A surface that mixes charged and nonpolar side chains poses a double problem: a binder must cover the hydrocarbon while leaving each charge access to water or a partner. The target here, a bacterial TOBE domain-containing protein, presents such a surface to a nanobody. None of these nanobodies has been made or assayed, so all structures and outcomes are computed predictions.

The target sequence is: MNILKGEIENIKVSGSLSLVHINVLKTRISAIVIDTPKTEPFLKIGNNIDVVFKETEVIIGKGIHHNISMQNKFIGNILSIESRDLLSKLVVNTSVGKITSIITTNAVKQLELEIGTEVTAMVKTNEIMLSE

The starting nanobody is: DVQLVESGGGLVQPGGSLRLSCAASGFTLSDYIVGWFRQAPGKEREFIGAIVWIFGTTFYAVSVKGRFTISRDNSKNTLYLQMNSLRPEDTAVYYCAATLSLDLENEGNYIYWGQGTLVTVSS

Co-folded model of the target and the binder:
């Protein structure tokens, strides 16, 4: 699991869903959760929370510009690549901390990813979990 | 000739512990992401956890996090599920399954399935 420490900045409720904005080291993270402040009292502006997402849900884009609907983008450089036959584990150093991604080795080869390559780590809003 | 076989199910009291095994034959689990699912009576099958075998990276559903632990024994081609602090709501048939998909929670992406082993948590 990737775990980032943040503070809730805003909550927009629609039915049983909430769009939550979290500040992590001056970067805004967006999460859509199936909870509201009424159902989960920890969902409160100003609260410190954990932002949690799976390594297998982190998409890697080479470079810093991506015309894509991903709302959570973390620009950084690859610190390490551990490649096996089918899967590779990458660690990316970003302004919000180290983010780990597990992608196919074929993707690493096709994108020509190396240690030091500038990349954007991306995760969908609905793949983020919030935990107290 | 490709087979997953779960074992270790049974009756256990609330608060108890149980260890499930999933042995593979006809293929090597180290090439896969291997997961545990469960199906309680009258409910849909749910994801409970998975391991990216080659890296040992584990994932757990919120309902079992902190209580269940996935481990592997590469030499025995076997996956384990250690279940602690068992509750009546953990009563289910437990399945192991293997996938090549990074979408770990989608049961439709799992290629190989075991027959299941029943766990009953009752006082």
């Amino acid at each position: 699991m990737n775990i980032l420490k943040g503070e809730i900045e805003n909550i927009k409720v629609s039915g049983s869903l909430s769009l939550v904005h979290i500040n992590v080291l001056k970067t805004r993270i967006s999460a859509i959760v199936i909870d509201t402040p009424k159902t989960e009292p920890f969902l409160k502006i100003g609260n410190n929370i954990d932002v949690v997402f799976k390594e297998t849900e982190v998409i890697i884009g080479k470079g810093i510009h991506h015309n894509i609907s991903m709302q959570n983008k973390f620009i950084g450089n690859i610190l390490s690549i551990e490649s096996r036959d089918l899967l590779s584990k990458l660690v990316v150093n970003t302004s919000v901390g180290k983010i780990t991604s597990i992608i196919t080795t074929n993707a690493v080869k096709q994108l020509e990813l190396e240690i030091g390559t500038e990349v954007t780590a991306m995760v969908k809003t609905n793949e983020i979990m919030l935990s107290e | 000739d490709v087979q997953l076989v779960e074992s270790g199910g049974g009756l256990v009291q609330p608060g108890g512990s149980l260890r499930l095994s999933c042995a593979a034959s006809g293929f090597t689990l180290s090439d896969y992401i291997v997961g545990w699912f469960r199906q309680a009576p009258g409910k849909e099958r749910e994801f409970i956890g998975a391991i990216v075998w080659i890296f040992g990276t584990t994932f757990y559903a919120v309902s079992v996090k902190g209580r269940f632990t996935i481990s592997r024994d590469n030499s025995k081609n076997t996956l384990y599920l250690q279940m602690n602090s068992l509750r009546p709501e953990d009563t289910a048939v437990y399945y192991c399954a293997a996938t090549l998909s990074l979408d770990l929670e989608n049961e439709g992406n799992y290629i190989y399935w075991g027959q299941g082993t029943l766990v009953t948590v009752s006082s």

Numbering runs sequentially along each chain, without an antibody scheme. The binder's CDR2 and CDR3 loops meet the target at Met1, Lys54 to Thr56, parts of Glu82 to Lys89, and the strand residues Ile102 and Ile103. Each step mutates the running best, initially the starting nanobody, and only improvements are carried forward.

The first step changes Phe55 to Leu in CDR2, with Leu102 to Asp and Glu105 to Asp in CDR3, and the variant is predicted to bind far worse. Originally, Phe55 lies against target Glu82, Arg84, Leu87, Ser88, Lys89 and Ile102, Leu102 meets target Thr56, Ile102 and Ile103, and Glu105 forms a salt bridge with target Lys54. No reliable complex emerges. Lost nonpolar cover and a shortened acid are both plausible causes.

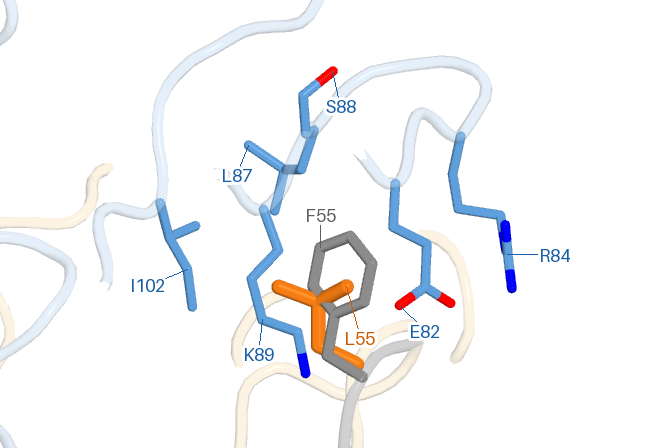
Phe55 to Leu, laid onto the earlier pose, with the old side chain gray, the new one orange, and target Glu82, Arg84, Leu87, Ser88, Lys89 and Ile102 blue. Only one of the repeated predictions is pictured each time, with dashes for its possible hydrogen bonds; the text follows the consensus of the predictions, so the two can differ.

Ile54 to Asp and Phe59 to Asp in CDR2, with Leu104 to Gln in CDR3, give a design far inferior by the score. Ile54 ordinarily touches target Arg84, Phe59 covers target Met1, Lys54, Glu55 and Thr56, and Leu104 shares that threonine. The variant cannot be placed with confidence, perhaps because polar groups are costly to strip of water here.

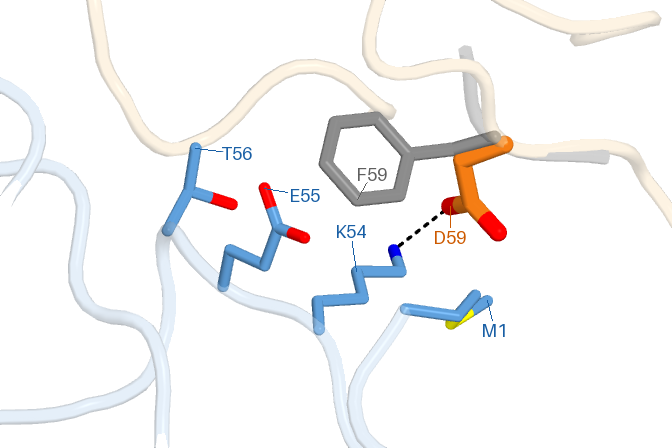
Phe59 to Asp, beside target Met1, Lys54, Glu55 and Thr56.

With Ile54 to Val alone, the nanobody is predicted to bind better and becomes the running best. Valine, one carbon smaller, still rests on target Arg84. The only new feature brings binder Asp31 near the like charge of target Asp85, so the contacts do not explain the gain.

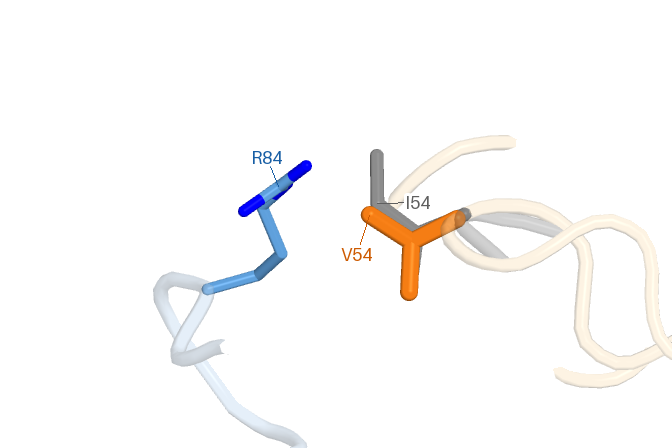
Ile54 to Val, beside target Arg84.

Changing Val54 to Glu is inferior by the score. Glutamate touches target Arg84 as valine does but forms no salt bridge, while binder Phe55 loses target Ile102. The acid may pay for partial burial without a compensating ion pair.

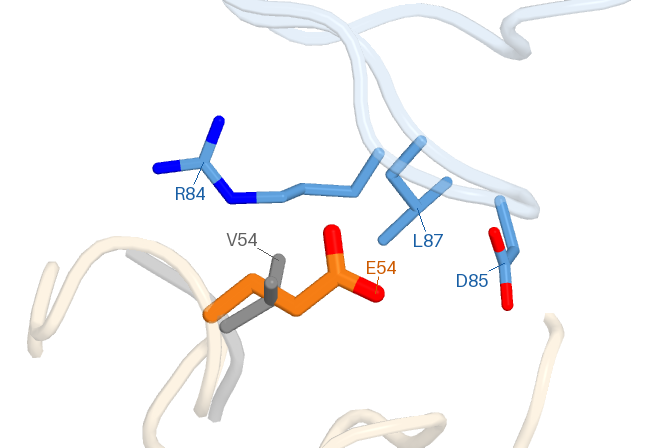
Val54 to Glu, with target Arg84, Asp85 and Leu87.

Next comes Leu102 to Tyr in CDR3, a variant predicted to bind far worse. Leucine fits against target Thr56, Ile102 and Ile103, whereas tyrosine yields no dependable pose. Its larger, hydroxyl-bearing ring probably does not fit this space.

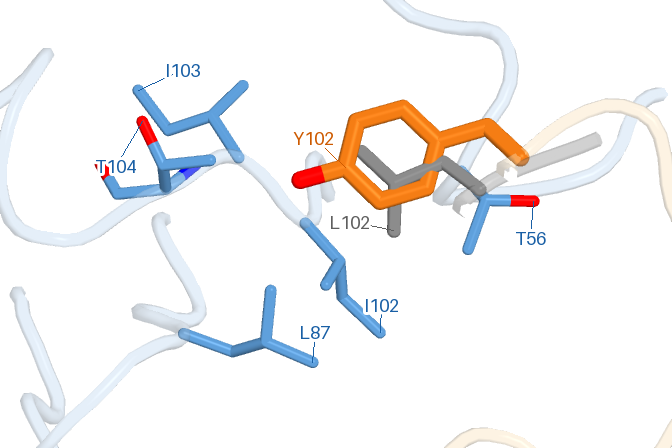
Leu102 to Tyr, with target Thr56, Leu87, Ile102, Ile103 and Thr104.

Leu100 to Met, also in CDR3, leaves predicted binding about the same and is not kept. Either side chain only grazes target Leu86, suggesting a peripheral position.

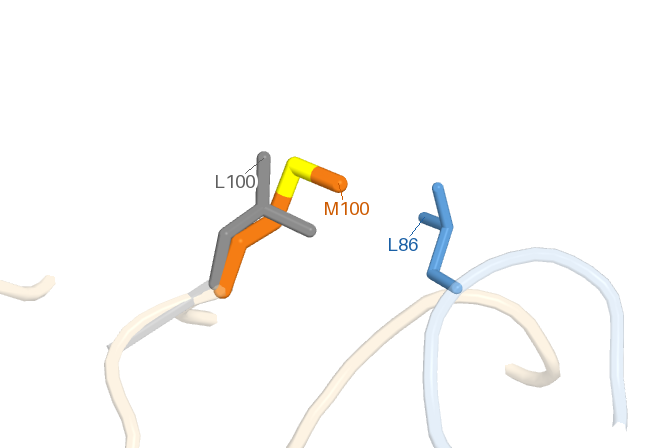
Leu100 to Met, near target Leu86.

In CDR2, Phe59 to Met is far superior by the score and joins the running best. Methionine keeps the ring's partners, target Met1, Lys54, Glu55 and Thr56. Around it, binder Thr58 gains a backbone-to-backbone hydrogen bond with target Met1, binder Thr57 reaches target Glu55, and binder Lys65 forms a salt bridge with target Asp50. Binder Asp31 leaves target Asp85, although binder Phe55 loses target Ile102. A flexible chain may let the loop settle where a rigid ring cannot.

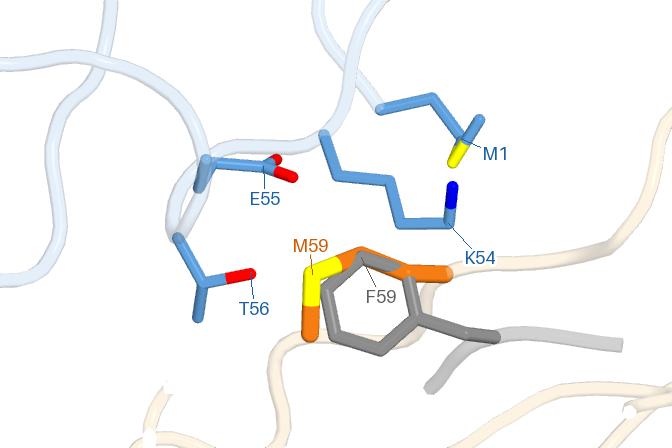
Phe59 to Met, with target Met1, Lys54, Glu55 and Thr56.

Combining Thr58 to Arg, Met59 to Val and Leu104 to Met gives a nanobody predicted to bind far worse. The original residues supply, respectively, the hydrogen bond to target Met1, the packing around target Lys54, and contact with target Thr56. No credible arrangement replaces these. Valine may be too short, but its effect is not isolated.

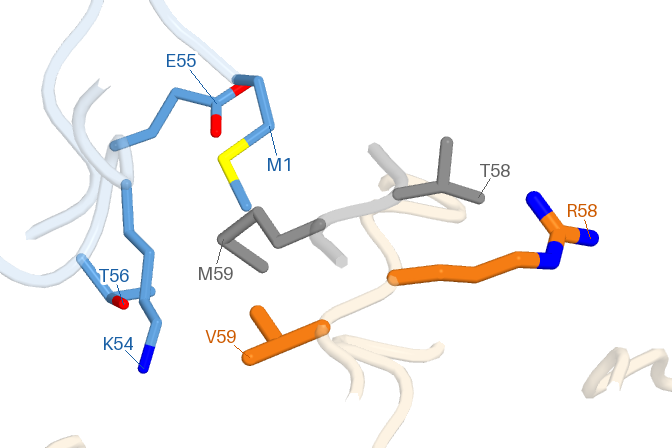
Met59 to Val and Thr58 to Arg, with target Met1, Lys54, Glu55 and Thr56.

Leu29 to Phe, in CDR1, is far inferior by the score. Leucine makes no lasting contact with the target, so the interface does not explain why the pose becomes uncertain. The ring might disturb the nanobody's own loop packing.

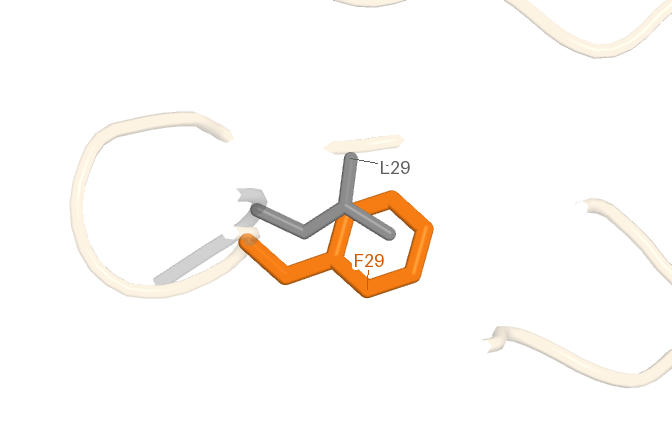
Leu29 to Phe, laid onto the earlier pose, with no target residue close enough to draw.

The following step takes Thr57 to Phe, Thr58 to Phe and Leu102 to Ile, and the result is predicted to bind far worse. Beforehand, Thr57 touches target Glu55 and Ile102, Thr58 bonds to target Met1, and Leu102 meets target Thr56, Leu87 and Ile103. Afterwards no trustworthy complex is found. Crowding by two rings or altered branching in CDR3 could be responsible.

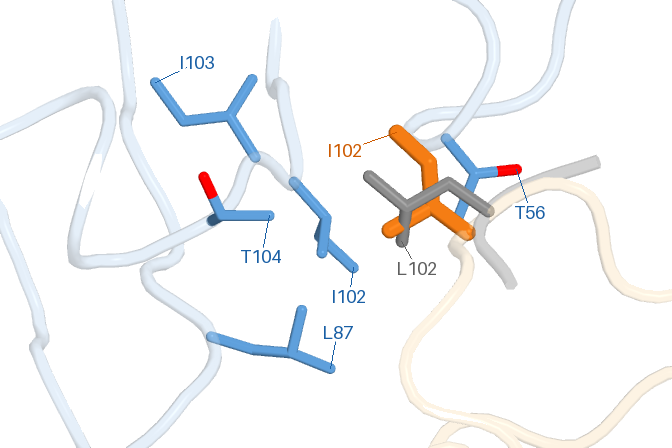
Leu102 to Ile, with target Thr56, Leu87, Ile102, Ile103 and Thr104.

Together, Thr57 to Val, Met59 to Phe and Leu100 to Thr are inferior by the score. Binder positions 57 and 59 both lose target Glu55, while position 100 has no steady partner before or after. The hydrogen bond to target Met1 and the salt bridge to target Asp50 disappear, and binder Asp31 returns near target Asp85. This resembles a reversal of the methionine's effects, though the other mutations may contribute.

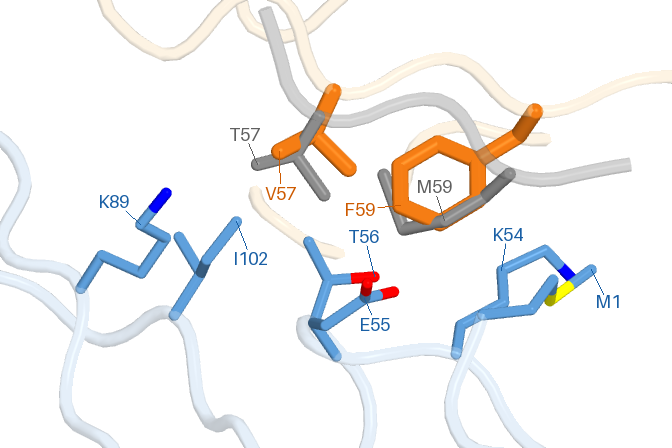
Met59 to Phe and Thr57 to Val, with target Met1, Lys54, Glu55, Thr56, Lys89 and Ile102.

With Ser30 to Asp in CDR1, Thr57 to Ile and Leu104 to Ile, the design is predicted to bind better, and all three enter the running best. Ile57 keeps target Glu55 and Ile102 and adds Lys89. Position 30 remains without a steady contact, and Ile104 only brushes target Lys54 and Thr56, where leucine packs on the latter. Binder Phe55 regains target Ile102, and binder Asp31 meets target Leu86 while nearing Asp85; losses include the salt bridge to target Asp50. Wider nonpolar contact at position 57 is a plausible but unisolated cause.

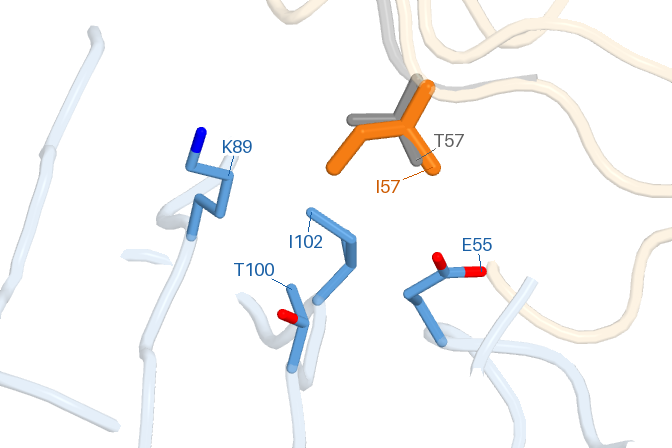
Thr57 to Ile, with target Glu55, Lys89, Thr100 and Ile102.

Mutating Phe55 to Thr produces a design predicted to bind far worse. The ring spans target Glu82, Arg84, Leu87, Ser88, Lys89 and Ile102, and with threonine the binder has no well-defined placement. A small polar residue presumably cannot cover this patch, which includes the hydrocarbon stems of charged side chains.

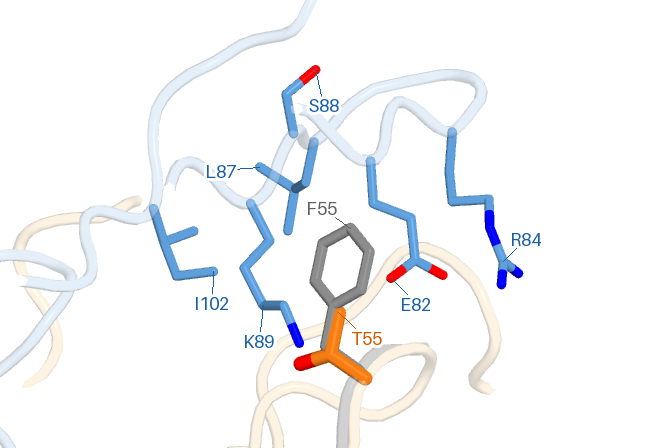
Phe55 to Thr, laid onto the earlier pose, with target Glu82, Arg84, Leu87, Ser88, Lys89 and Ile102.

The combination of Ile57 to Thr, Met59 to Phe and Leu100 to Thr is far inferior by the score. Thr57 retains only target Ile102, Phe59 keeps methionine's partners, and Thr100 gives up a faint touch on target Leu86. Also lost are the hydrogen bond to target Met1 and the contacts of binder Phe55 and Val62 with target Ile102 and Met129, respectively. CDR2 appears to sit less closely.

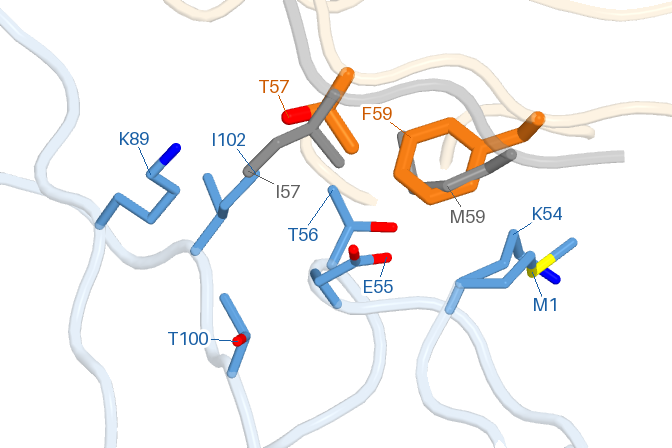
Met59 to Phe and Ile57 to Thr, with target Met1, Lys54, Glu55, Thr56, Lys89, Thr100 and Ile102.

A variant carrying Ile33 to Thr in CDR1, Val54 to Trp and Met59 to Val is predicted to bind far worse. In the running best, Ile33 skims target Thr56 and Leu87, Val54 rests on target Arg84, and Met59 covers target Met1, Lys54 and Thr56. The new pose is unresolved, so excess bulk at 54, lost reach at 59 and added polarity at 33 all remain possible causes.

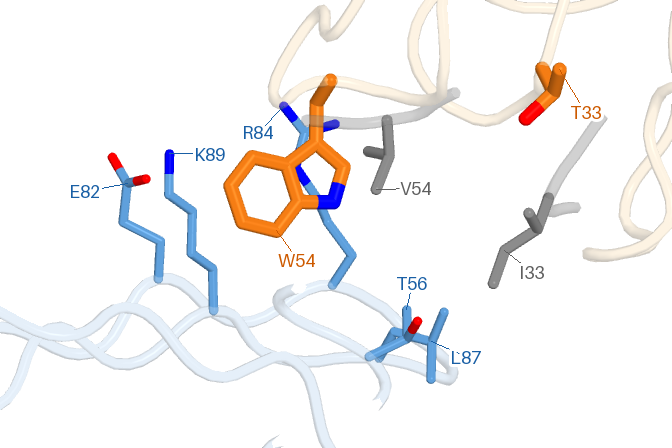
Val54 to Trp and Ile33 to Thr, with target Thr56, Glu82, Arg84, Leu87 and Lys89.

On its own, Met59 to Phe is inferior by the score. Both residues contact target Met1, Lys54 and Thr56, but binder Ile57 now loses target Glu55 and Lys89, and binder Phe55 loses target Ile102. Some packing is gained elsewhere, while binder Asp103 approaches the like charge of target Glu57. Again, the ring seems to act by shifting its neighbours.

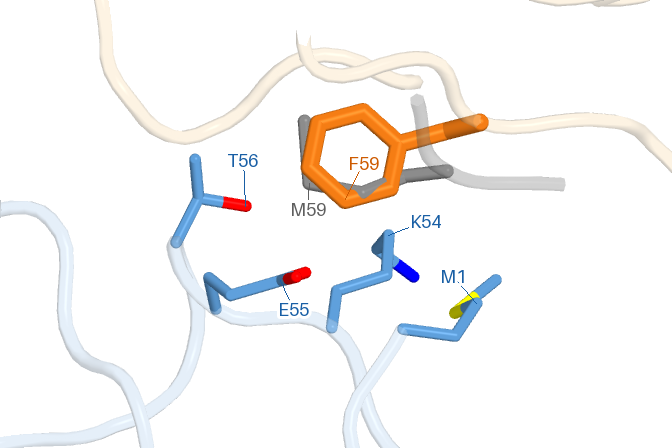
Met59 to Phe, with target Met1, Lys54, Glu55 and Thr56.

The best design overall carries Ser30 to Asp, Ile54 to Val, Thr57 to Ile, Phe59 to Met and Leu104 to Ile. It is predicted to bind far better than the start, with a confidently modelled interface.

Its sequence is: DVQLVESGGGLVQPGGSLRLSCAASGFTLDDYIVGWFRQAPGKEREFIGAIVWVFGITMYAVSVKGRFTISRDNSKNTLYLQMNSLRPEDTAVYYCAATLSLDIENEGNYIYWGQGTLVTVSS

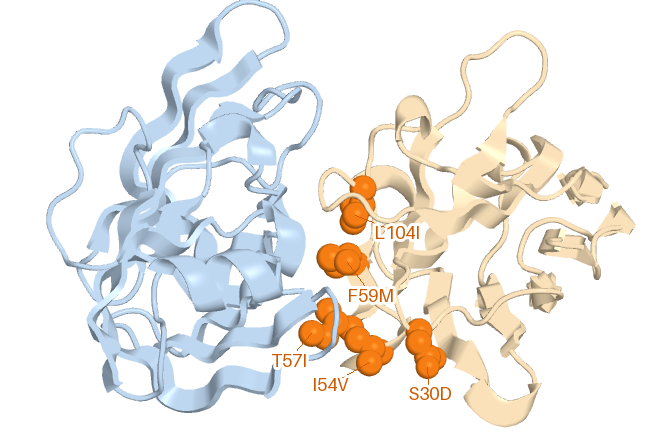
The final complex, with the target pale blue, the binder pale orange, and side chains that differ from the start as orange spheres.

The predictions favor a binder that meets this target mainly through well-fitted nonpolar side chains in CDR2: compact valine at 54, the broad ring of phenylalanine at 55, flexible methionine at 59 and, less certainly, isoleucine at 57. The backbone of binder position 58 adds a hydrogen bond to target Met1. In CDR3, they favor keeping Leu102 against target Ile103; binder Glu105 retains its salt bridge to target Lys54, although its contribution is never isolated. They disfavor glutamate at binder position 54 despite the nearby arginine, a small polar residue at 55, and the aromatic rings tried at 59, 102 and even 29, outside the interface. Although the site is rich in charges, the modelled gains seem to come more from matching its shape than from adding opposite charges.